# Nanobody changes against a Rhodobacterales phosphotyrosine protein phosphatase

A helix-borne histidine near the C-terminus marked the nanobody site on this phosphotyrosine protein phosphatase from Rhodobacterales. Beside it lay a phenylalanine, isoleucines on neighbouring strands, and loops bearing a lysine and an aspartate. All structures and shifts in binding described here came from computation, with none measured.

Target sequence: MTNVLFICGKARKRSPTAADVLARWQGFSTDFAGLSRDADEVVSPEHIDWADIIFVMERKHKARLRTKFGSLAAGLKLISLDIPDKFDTHEPALVDILIQKLTAHFGPIT

Starting nanobody (VHH): DVQLQESGGGLVQAGGSLRLSCAASGSIFSLAVMGWWRQAPGKEREFVARILKSGEIALADSVKGRFTISIDSAENTLALQMNRLKPEDTAVYYCFALNFGEYWGQGTQVTVSS

Here is the predicted structure of the unmutated complex.
Amino acid sequence: MTNVLFICGKARKRSPTAADVLARWQGFSTDFAGLSRDADEVVSPEHIDWADIIFVMERKHKARLRTKFGSLAAGLKLISLDIPDKFDTHEPALVDILIQKLTAHFGPIT
Amino acid sequence: DVQLQESGGGLVQAGGSLRLSCAASGSIFSLAVMGWWRQAPGKEREFVARILKSGEIALADSVKGRFTISIDSAENTLALQMNRLKPEDTAVYYCFALNFGEYWGQGTQVTVSS
């Protein structure tokens, strides 16, 4: 399995939706986490160590992740999906954007 | 930092075959995704094929049954076997890798004459 971690602020809307959308492709194991102290699933060193690929929802999340994890995150080349905090969990518009962006990285749903 | 170098491009008649190779710095088995994208003149770059660390393969519909993607562990290379080539396959082909970041080769020209 290829391990893909999705990170946003609170891990309530965008990142869990992204994890569910990528699960439609074959060959991926997905998880999600949040950067805020009050996130439903707070990002941990174990998340970072588990991941083969890390997507953040916004570019500002890259800097926050690096600040939080220091040397563990220092060499990571994080990929931003550039999806703003405007959507509810599994909102159809969010799902469509995620399919489009994930297809751009991984090709069509398999 | 991963460096990717393509080879094997060239001019071929329609119906012919070419084999592209992509050499990676370091072990290709450490990369989460490796694949091929192509860009024809005046068009956006488009997906061709990729293979996951798990071995799962995806191919664009336009190349299914004609193109095969594989890893040559002995040579530490990614390969794209292109059979029954069509003029529509004419493009610059880019090797692509994804791990902690996106990595692209410089591209190799494939030209299919009618």
């Amino acid at each position: 399995m290829t391990n893909v971690l999705f990170i946003c602020g609170k891990a309530r809307k965008r990142s869990p939706t992204a994890a569910d959308v990528l699960a439609r492709w074959q060959g991926f194991s997905t998880d999600f986490a949040g950067l805020s102290r009050d996130a439903d699933e707070v990002v941990s060193p174990e998340h970072i160590d588990w991941a083969d690929i890390i997507f953040v929802m916004e570019r500002k999340h890259k800097a926050r992740l690096r600040t939080k994890f220091g040397s563990l995150a220092a060499g990571l080349k994080l990929i931003s999906l550039d999806i703003p905090d405007k959507f509810d969990t599994h909102e159809p518009a969010l799902v469509d954007i995620l399919i489009q962006k994930l297809t751009a990285h991984f090709g069509p749903i398999t | 930092d991963v460096q990717l170098q393509e080879s094997g491009g060239g001019l071929v008649q329609a119906g012919g075959s070419l084999r592209l190779s992509c050499a990676a710095s370091g072990s290709i088995f450490s990369l989460a995704v490796m694949g091929w994208w192509r860009q024809a003149p005046g068009k956006e770059r488009e997906f061709v094929a990729r293979i996951l660390k798990s071995g799962e393969i995806a191919l664009a519909d336009s190349v299914k049954g004609r193109f095969t993607i594989s890893i040559d562990s002995a040579e530490n290379t990614l390969a794209l076997q292109m059979n029954r080539l069509k003029p529509e396959d004419t493009a610059v082909y880019y090797c692509f890798a994804l791990n902690f970041g996106e990595y692209w080769g410089q591209g190799t020209q494939v030209t299919v004459s009618s």

Residues are numbered sequentially along each chain, not by an antibody scheme. In the starting model, the binder's CDR3 lay across the target's Ile53, Lys77, Ile79 and His105, while CDR2 reached Gly27, Phe28, Asp52 and the backbone of Phe106. CDR1 and the framework added further contacts. Every change was made in the binder and compared with the parent sequence, meaning the best design up to that point.

## Trial 1: Val33→Phe/Leu59→Ala

Val33→Phe/Leu59→Ala was expected to reduce affinity sharply. In CDR1, Val33 had rested against the target's Phe106, while Leu59 in CDR2 had only grazed the target's Pro108. The variant could not be placed on the target with confidence, so its new contacts were unknown. An aromatic ring may have been too large for the space beside Phe106, but the two changes were not separated. Neither was kept.

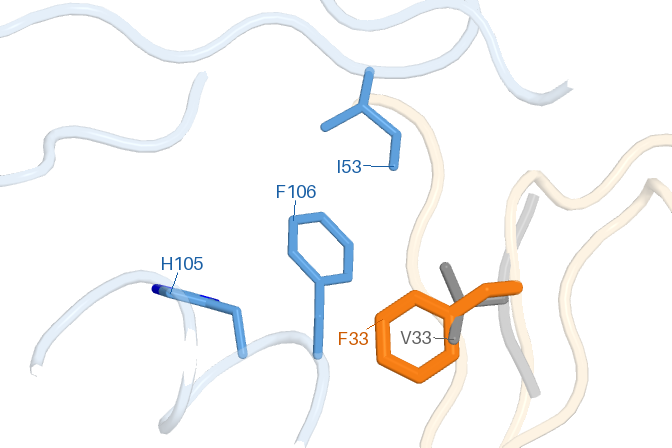
Val33→Phe near the target's Ile53, His105 and Phe106, with the old side chain in gray, the new one in orange and target residues in blue. Dashes in these pictures mark polar contacts in a single prediction; the text follows the consensus of the predictions, so the two can differ.

## Trial 2: Leu52→Phe

With Leu52→Phe, the design came out far behind in the prediction. This CDR2 leucine had lain against the target's Gly27 and Phe28, and its replacement left no reliable model of the complex. Both side chains are hydrophobic, so the larger, rigid ring was the likely difficulty. Leucine stayed.

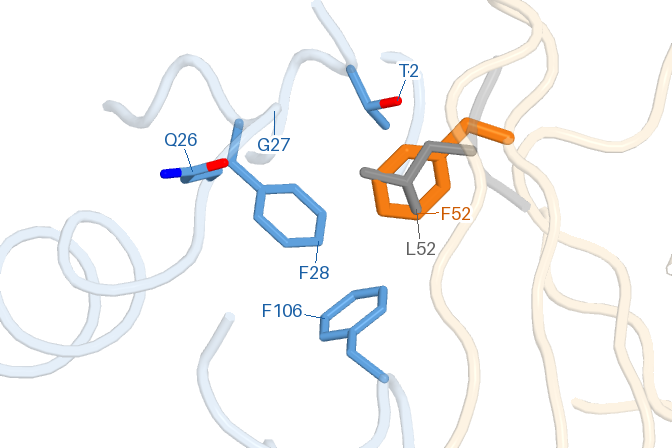
Leu52→Phe beside the target's Thr2, Gln26, Gly27, Phe28 and Phe106.

## Trial 3: Leu98→Ile

The modelled interface improved with Leu98→Ile. In CDR3, leucine had touched the target's Ile53, Ile79 and Phe106, and isoleucine kept Ile53 and Phe106. The binder's Phe100 gained contact with the target's Ala51 but lost its backbone hydrogen bond to Lys77. These contacts did not readily explain the gain, though branching closer to the backbone may have suited this hydrophobic patch. Ile98 entered the parent sequence.

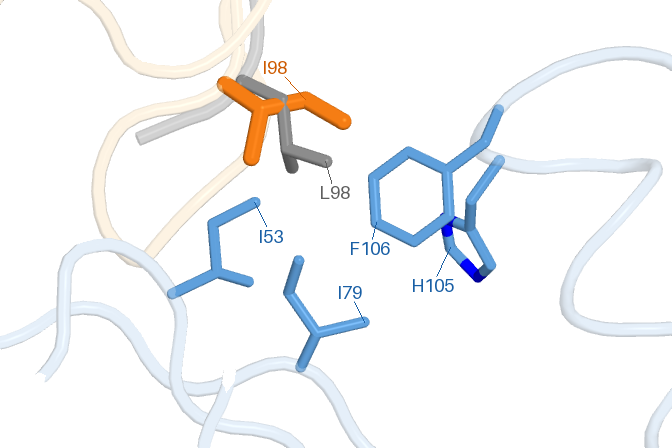
Leu98→Ile among the target's Ile53, Ile79, His105 and Phe106.

## Trial 4: Ser54→Gly

Ser54→Gly was expected to enhance affinity. Serine in CDR2 had leaned on the target's Met1, whereas glycine only brushed Met1 and Thr2, so added contact was not the explanation. Glycine can adopt backbone angles that are unfavourable for other residues, and it may have eased the turn of the loop. The change was carried forward.

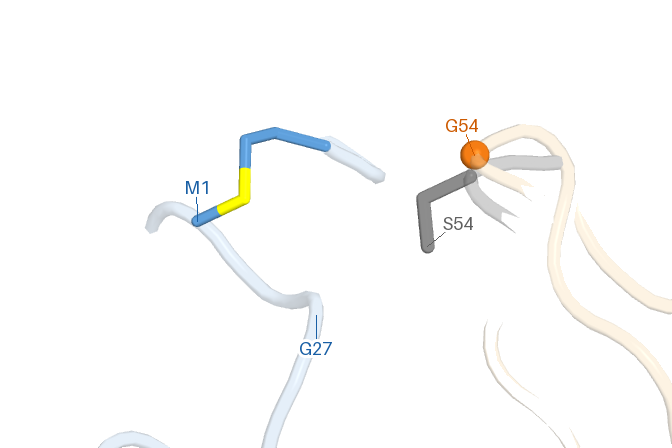
Ser54→Gly near the target's Met1 and Gly27.

## Trial 5: Ile98→Leu

Ile98→Leu, a return to the original residue, came out behind in the prediction. Leucine regained the target's Ile79 alongside Ile53 and Phe106, yet touching more of the patch did not help. The preference for isoleucine thus held with Gly54 present, suggesting that shape mattered more than reach. The parent sequence kept Ile98.

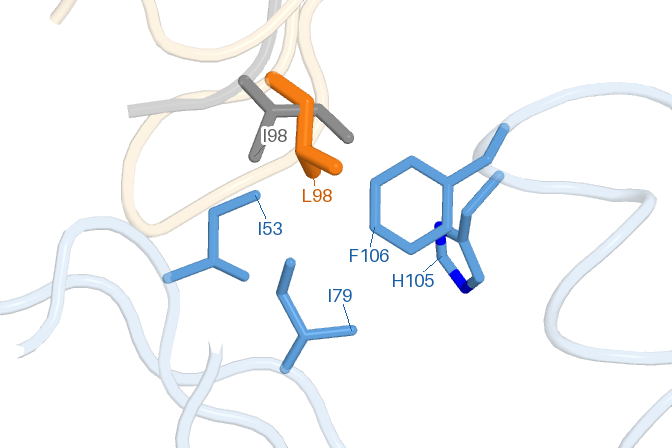
Ile98→Leu with the target's Ile53, Ile79, His105 and Phe106.

## Trial 6: Phe96→Tyr/Gly101→Ala

Phe96→Tyr/Gly101→Ala put the design ahead in the prediction. Both positions lay in CDR3. Phenylalanine had hardly reached the target's His105, but tyrosine, with its added hydroxyl, hydrogen-bonded to that residue's backbone. Alanine preserved glycine's backbone hydrogen bond with the target's Lys77 and also set a methyl group against it.

Elsewhere, the binder's Lys53 settled against the target's Asp52, and the binder's Tyr103 lost contact with Lys77. Either small addition could have supplied the benefit, and both joined the parent sequence.

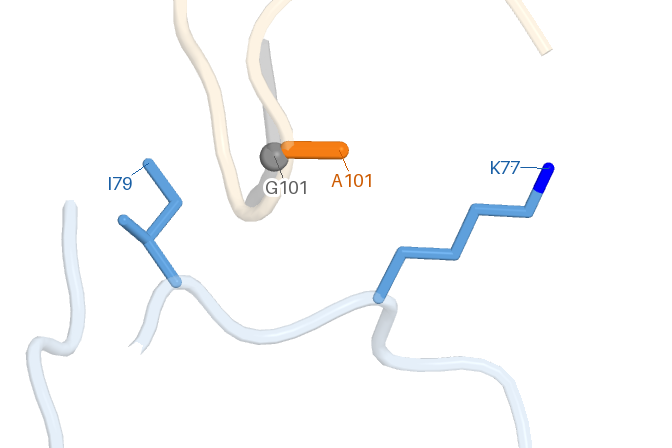
Gly101→Ala next to the target's Lys77 and Ile79.

## Trial 7: Ala101→Pro

The modelled interface deteriorated severely with Ala101→Pro. Proline still touched the target's Lys77, but the backbone hydrogen bond disappeared. The binder's Phe100 also came away from the target's Leu76, and the binder's Lys53 lost its close fit against Asp52. Proline has no amide hydrogen to donate and restricts the backbone, which probably disrupted the pairing of CDR3 with this target loop. Alanine was retained.

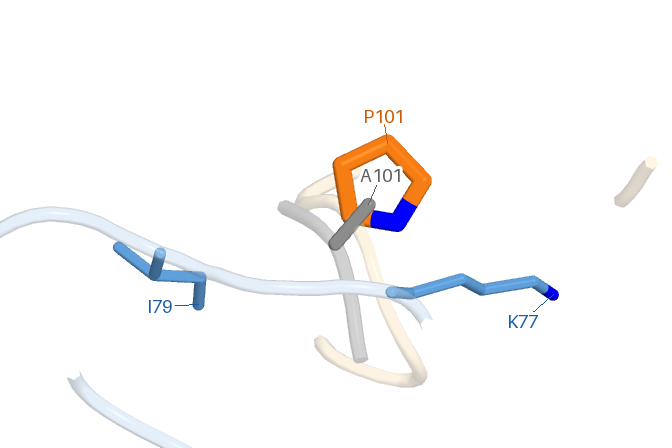
Ala101→Pro alongside the target's Lys77 and Ile79.

## Trial 8: Ile98→Glu

Ile98→Glu was expected to reduce affinity. In the parent sequence, isoleucine by then sat against the target's Ile53 and His105. Glutamate left Ile53, touched Ile79 and His105, and hydrogen-bonded to the histidine.

The surrounding loop rearranged. The binder's Phe100 gained contact with the target's Ile53 and a backbone hydrogen bond with Leu78, but the hydrogen bonds from the binder's Tyr96 to His105 and from its Ala101 to Lys77 were lost. The new bonds apparently did not repay those losses and the cost of placing a charge in a largely hydrophobic patch. The change was dropped.

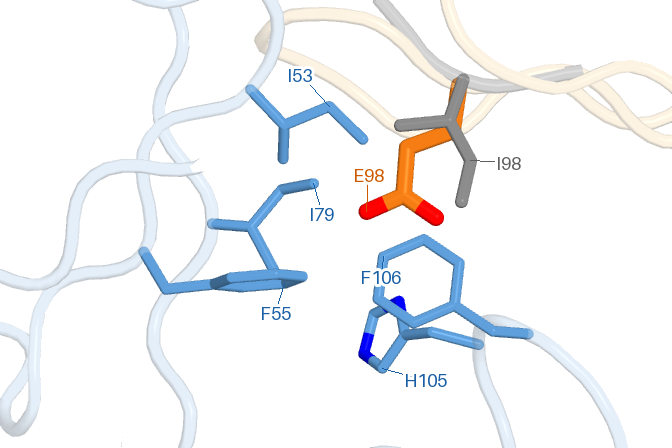
Ile98→Glu among the target's Ile53, Phe55, Ile79, His105 and Phe106.

## Trial 9: Val33→Met/Ala101→Tyr

The Val33→Met/Ala101→Tyr variant fell behind in the prediction. Methionine touched the target's Phe106, as valine had. Tyrosine lay against the target's Leu76 and Lys77 and hydrogen-bonded to the backbone of Gly75, but lacked alanine's backbone bond with Lys77.

The binder's Asp1 also lost its salt bridge to Lys77, and the binder's Tyr96 bonded to His105 without engaging its backbone any longer. Weaker anchoring at Lys77 was a plausible cause, although methionine's part could not be excluded. Both changes were discarded.

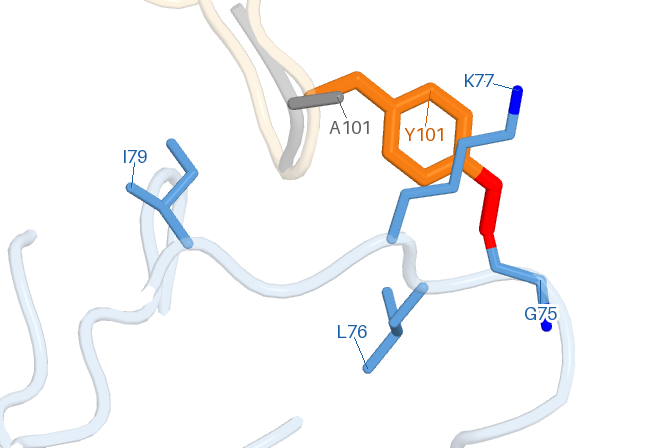
Ala101→Tyr with the target's Gly75, Leu76, Lys77 and Ile79.

## Trial 10: Leu52→Ile/Ala58→Leu

Leu52→Ile/Ala58→Leu left predicted affinity essentially unchanged. Within CDR2, isoleucine kept leucine's contacts with the target's Gly27 and Phe28 and added Thr2, to which the binder's Lys53 gained a backbone hydrogen bond. Ala58 had only skimmed the target's Thr110, whereas leucine covered Gly107, Pro108 and Thr110. The extra contact near the target's chain ends may have been worth little, or the two changes may have offset each other. The parent sequence stood.

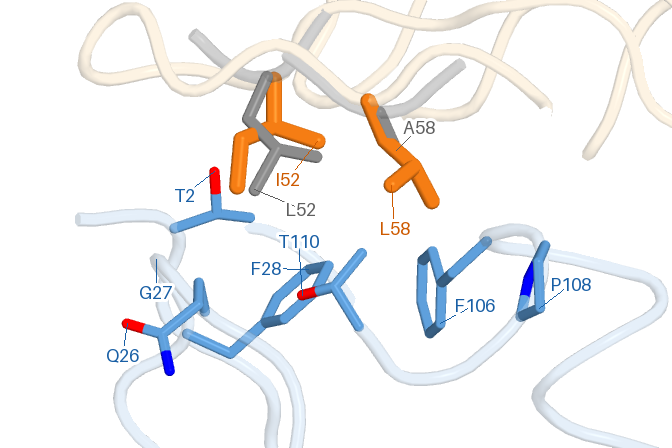
Leu52→Ile/Ala58→Leu with the target's Thr2, Gln26, Gly27, Phe28, Phe106, Pro108 and Thr110.

## Trial 11: Lys53→Gln/Glu56→Asn

A large drop in affinity was predicted for Lys53→Gln/Glu56→Asn. In CDR2, lysine had lain against the target's Asp52 and formed a salt bridge with it, while neutral glutamine made only glancing contact with Thr2 and Asp52. Glu56 had spanned the target's Gln26 and Gly27, and the shorter asparagine kept just Gly27. Losing the charge pair may have contributed, but its effect was not isolated. Neither change went forward.

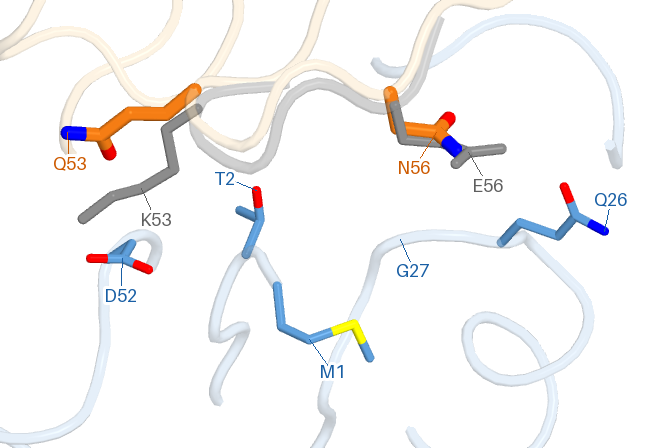
Lys53→Gln/Glu56→Asn near the target's Met1, Thr2, Gln26, Gly27 and Asp52.

## Trial 12: Lys53→Arg/Glu102→Asn

Under Lys53→Arg/Glu102→Asn, the modelled interface deteriorated markedly. Arginine maintained the salt bridge with the target's Asp52 but not lysine's snug fit against it. In CDR3, Glu102 had hydrogen-bonded to the target's His105, whereas asparagine scarcely reached His105 or Ile79. The binder's Phe100 gained contact with the target's Lys77 and a backbone bond with Leu78. Keeping a positive charge at position 53 was evidently not enough to protect this pair of changes, and both were set aside.

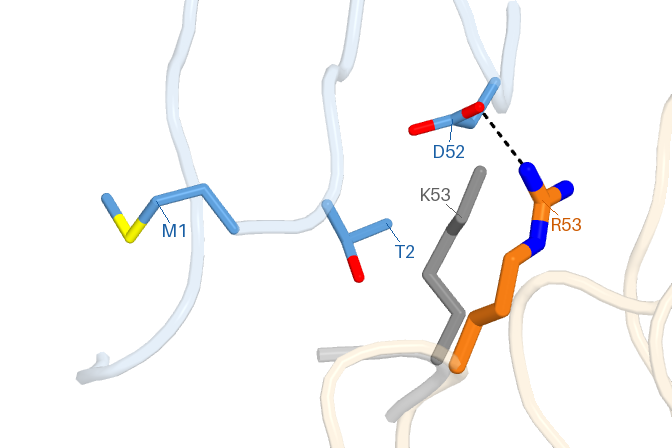
Lys53→Arg near the target's Met1, Thr2 and Asp52.

## Trial 13: Tyr96→Ile

Tyr96→Ile came out behind in the prediction. The hydrogen bond to the backbone of the target's His105 vanished, and isoleucine found no lasting contact of its own. The binder's framework Trp37 shifted from the target's Ala104 to His105. The result supported a role for tyrosine's reach and hydroxyl, though it did not distinguish the ring from the hydrogen bond. Tyr96 remained.

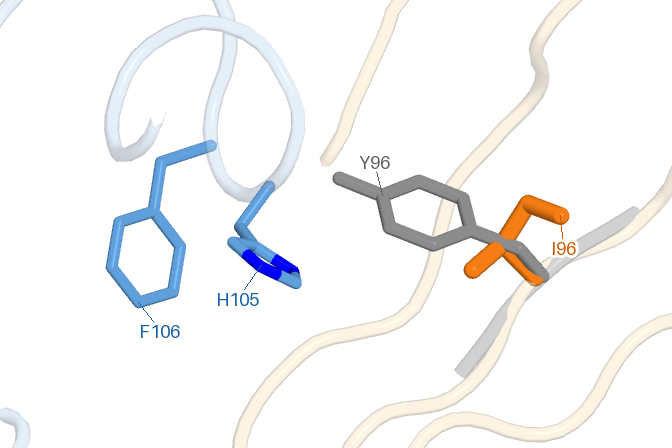
Tyr96→Ile beside the target's His105 and Phe106.

## Trial 14: Lys53→Arg/Glu56→Ser

Lys53→Arg/Glu56→Ser was expected to reduce affinity greatly. Arginine again formed the salt bridge with the target's Asp52 without lying closely against it, and the short serine nearly lost touch with the target's Gln26 and Gly27. Every replacement of Lys53 had given up that close fit, hinting that lysine's shape mattered along with its charge. Each had come with a second change, however, so this remained uncertain. The parent sequence was unaltered.

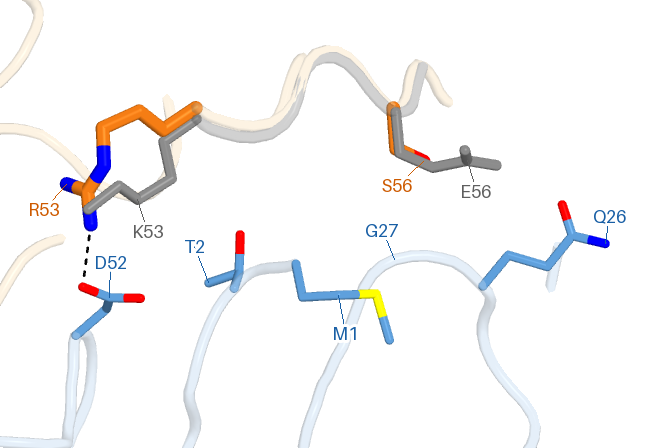
Lys53→Arg/Glu56→Ser with the target's Met1, Thr2, Gln26, Gly27 and Asp52.

## Trial 15: Arg50→Ser/Ile98→Leu

The prediction placed Arg50→Ser/Ile98→Leu far behind. Arg50 in CDR2 had hydrogen-bonded to the backbone of the target's Phe106, which serine could only just reach. Leucine touched the target's Ile53 and Phe106 in place of Ile53 and His105, and the binder's Ala101 lost its backbone bond with Lys77. Ile98→Leu alone had cost less in an earlier parent sequence, so removing arginine probably added to the damage. Neither change was adopted.

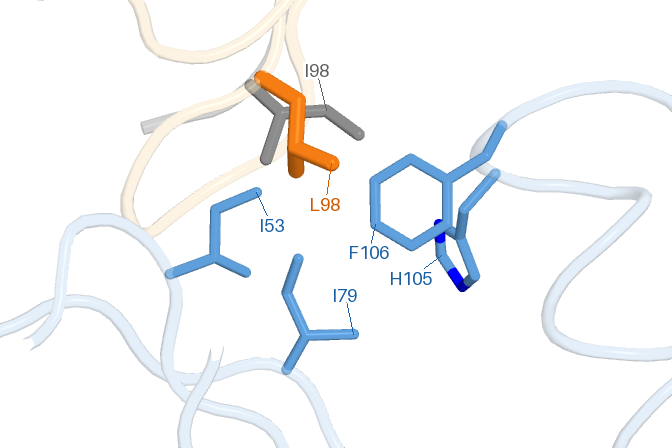
Ile98→Leu amid the target's Ile53, Ile79, His105 and Phe106.

## Trial 16: Glu102→Gln

Glu102→Gln was expected to reduce affinity. Glutamine still hydrogen-bonded to the target's His105, and the only contact lost was between the binder's Glu56 and the target's Gln26. Since the two side chains are similar in size, the charged carboxylate may have been a better partner for histidine than a neutral amide. Glutamate was kept.

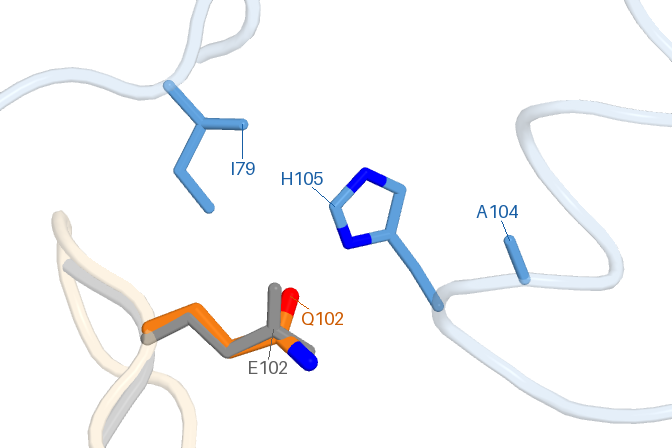
Glu102→Gln near the target's Ile79, Ala104 and His105.

## The best design

The best design emerged from trial 6 and carried Ser54→Gly/Phe96→Tyr/Leu98→Ile/Gly101→Ala. It came out far ahead of the starting nanobody in the prediction, with a confidently modelled interface.

Final sequence: DVQLQESGGGLVQAGGSLRLSCAASGSIFSLAVMGWWRQAPGKEREFVARILKGGEIALADSVKGRFTISIDSAENTLALQMNRLKPEDTAVYYCYAINFAEYWGQGTQVTVSS

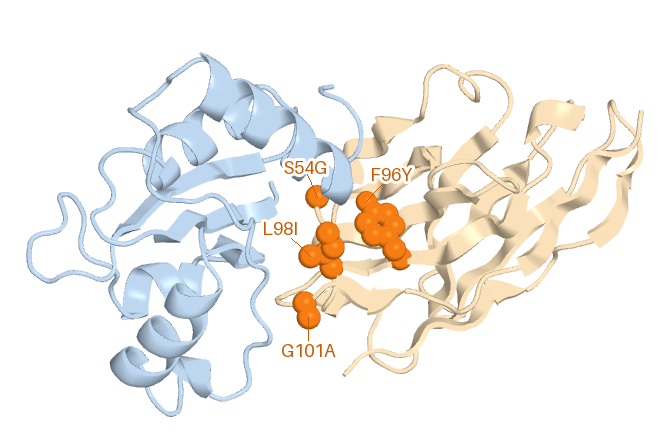
The whole final complex, with the target in pale blue, the binder in pale orange and side chains that differ from the start as orange spheres.

## What the target favoured in a binder

The predictions favoured a CDR3 anchored at the target's His105 and Lys77. Around the histidine, they preferred tyrosine at binder position 96 for the backbone hydrogen bond, glutamate at 102 as a charged partner, and isoleucine at 98 against Ile53 and His105. At 101 they favoured a small residue able to pair its backbone with Lys77. The binder's Phe100 and Asp1 also contributed contacts on this side, but were never varied.

In CDR2, the predictions favoured an aliphatic side chain at 52 against the target's Gly27 and Phe28, and glycine at 54. They also supported keeping the binder's Arg50 for the Phe106 backbone, Lys53 for Asp52, Glu56 for Gln26 and Gly27, and, in CDR1, Val33 for Phe106, although those positions were tested only in paired changes.

The clearest things to avoid were phenylalanine at 52, proline at 101, leucine or glutamate at 98, isoleucine at 96 and a neutral amide at 102. Additional contact alone was a poor guide: the predictions favoured modest changes that fitted the existing surface and preserved the bonds to His105 and Lys77.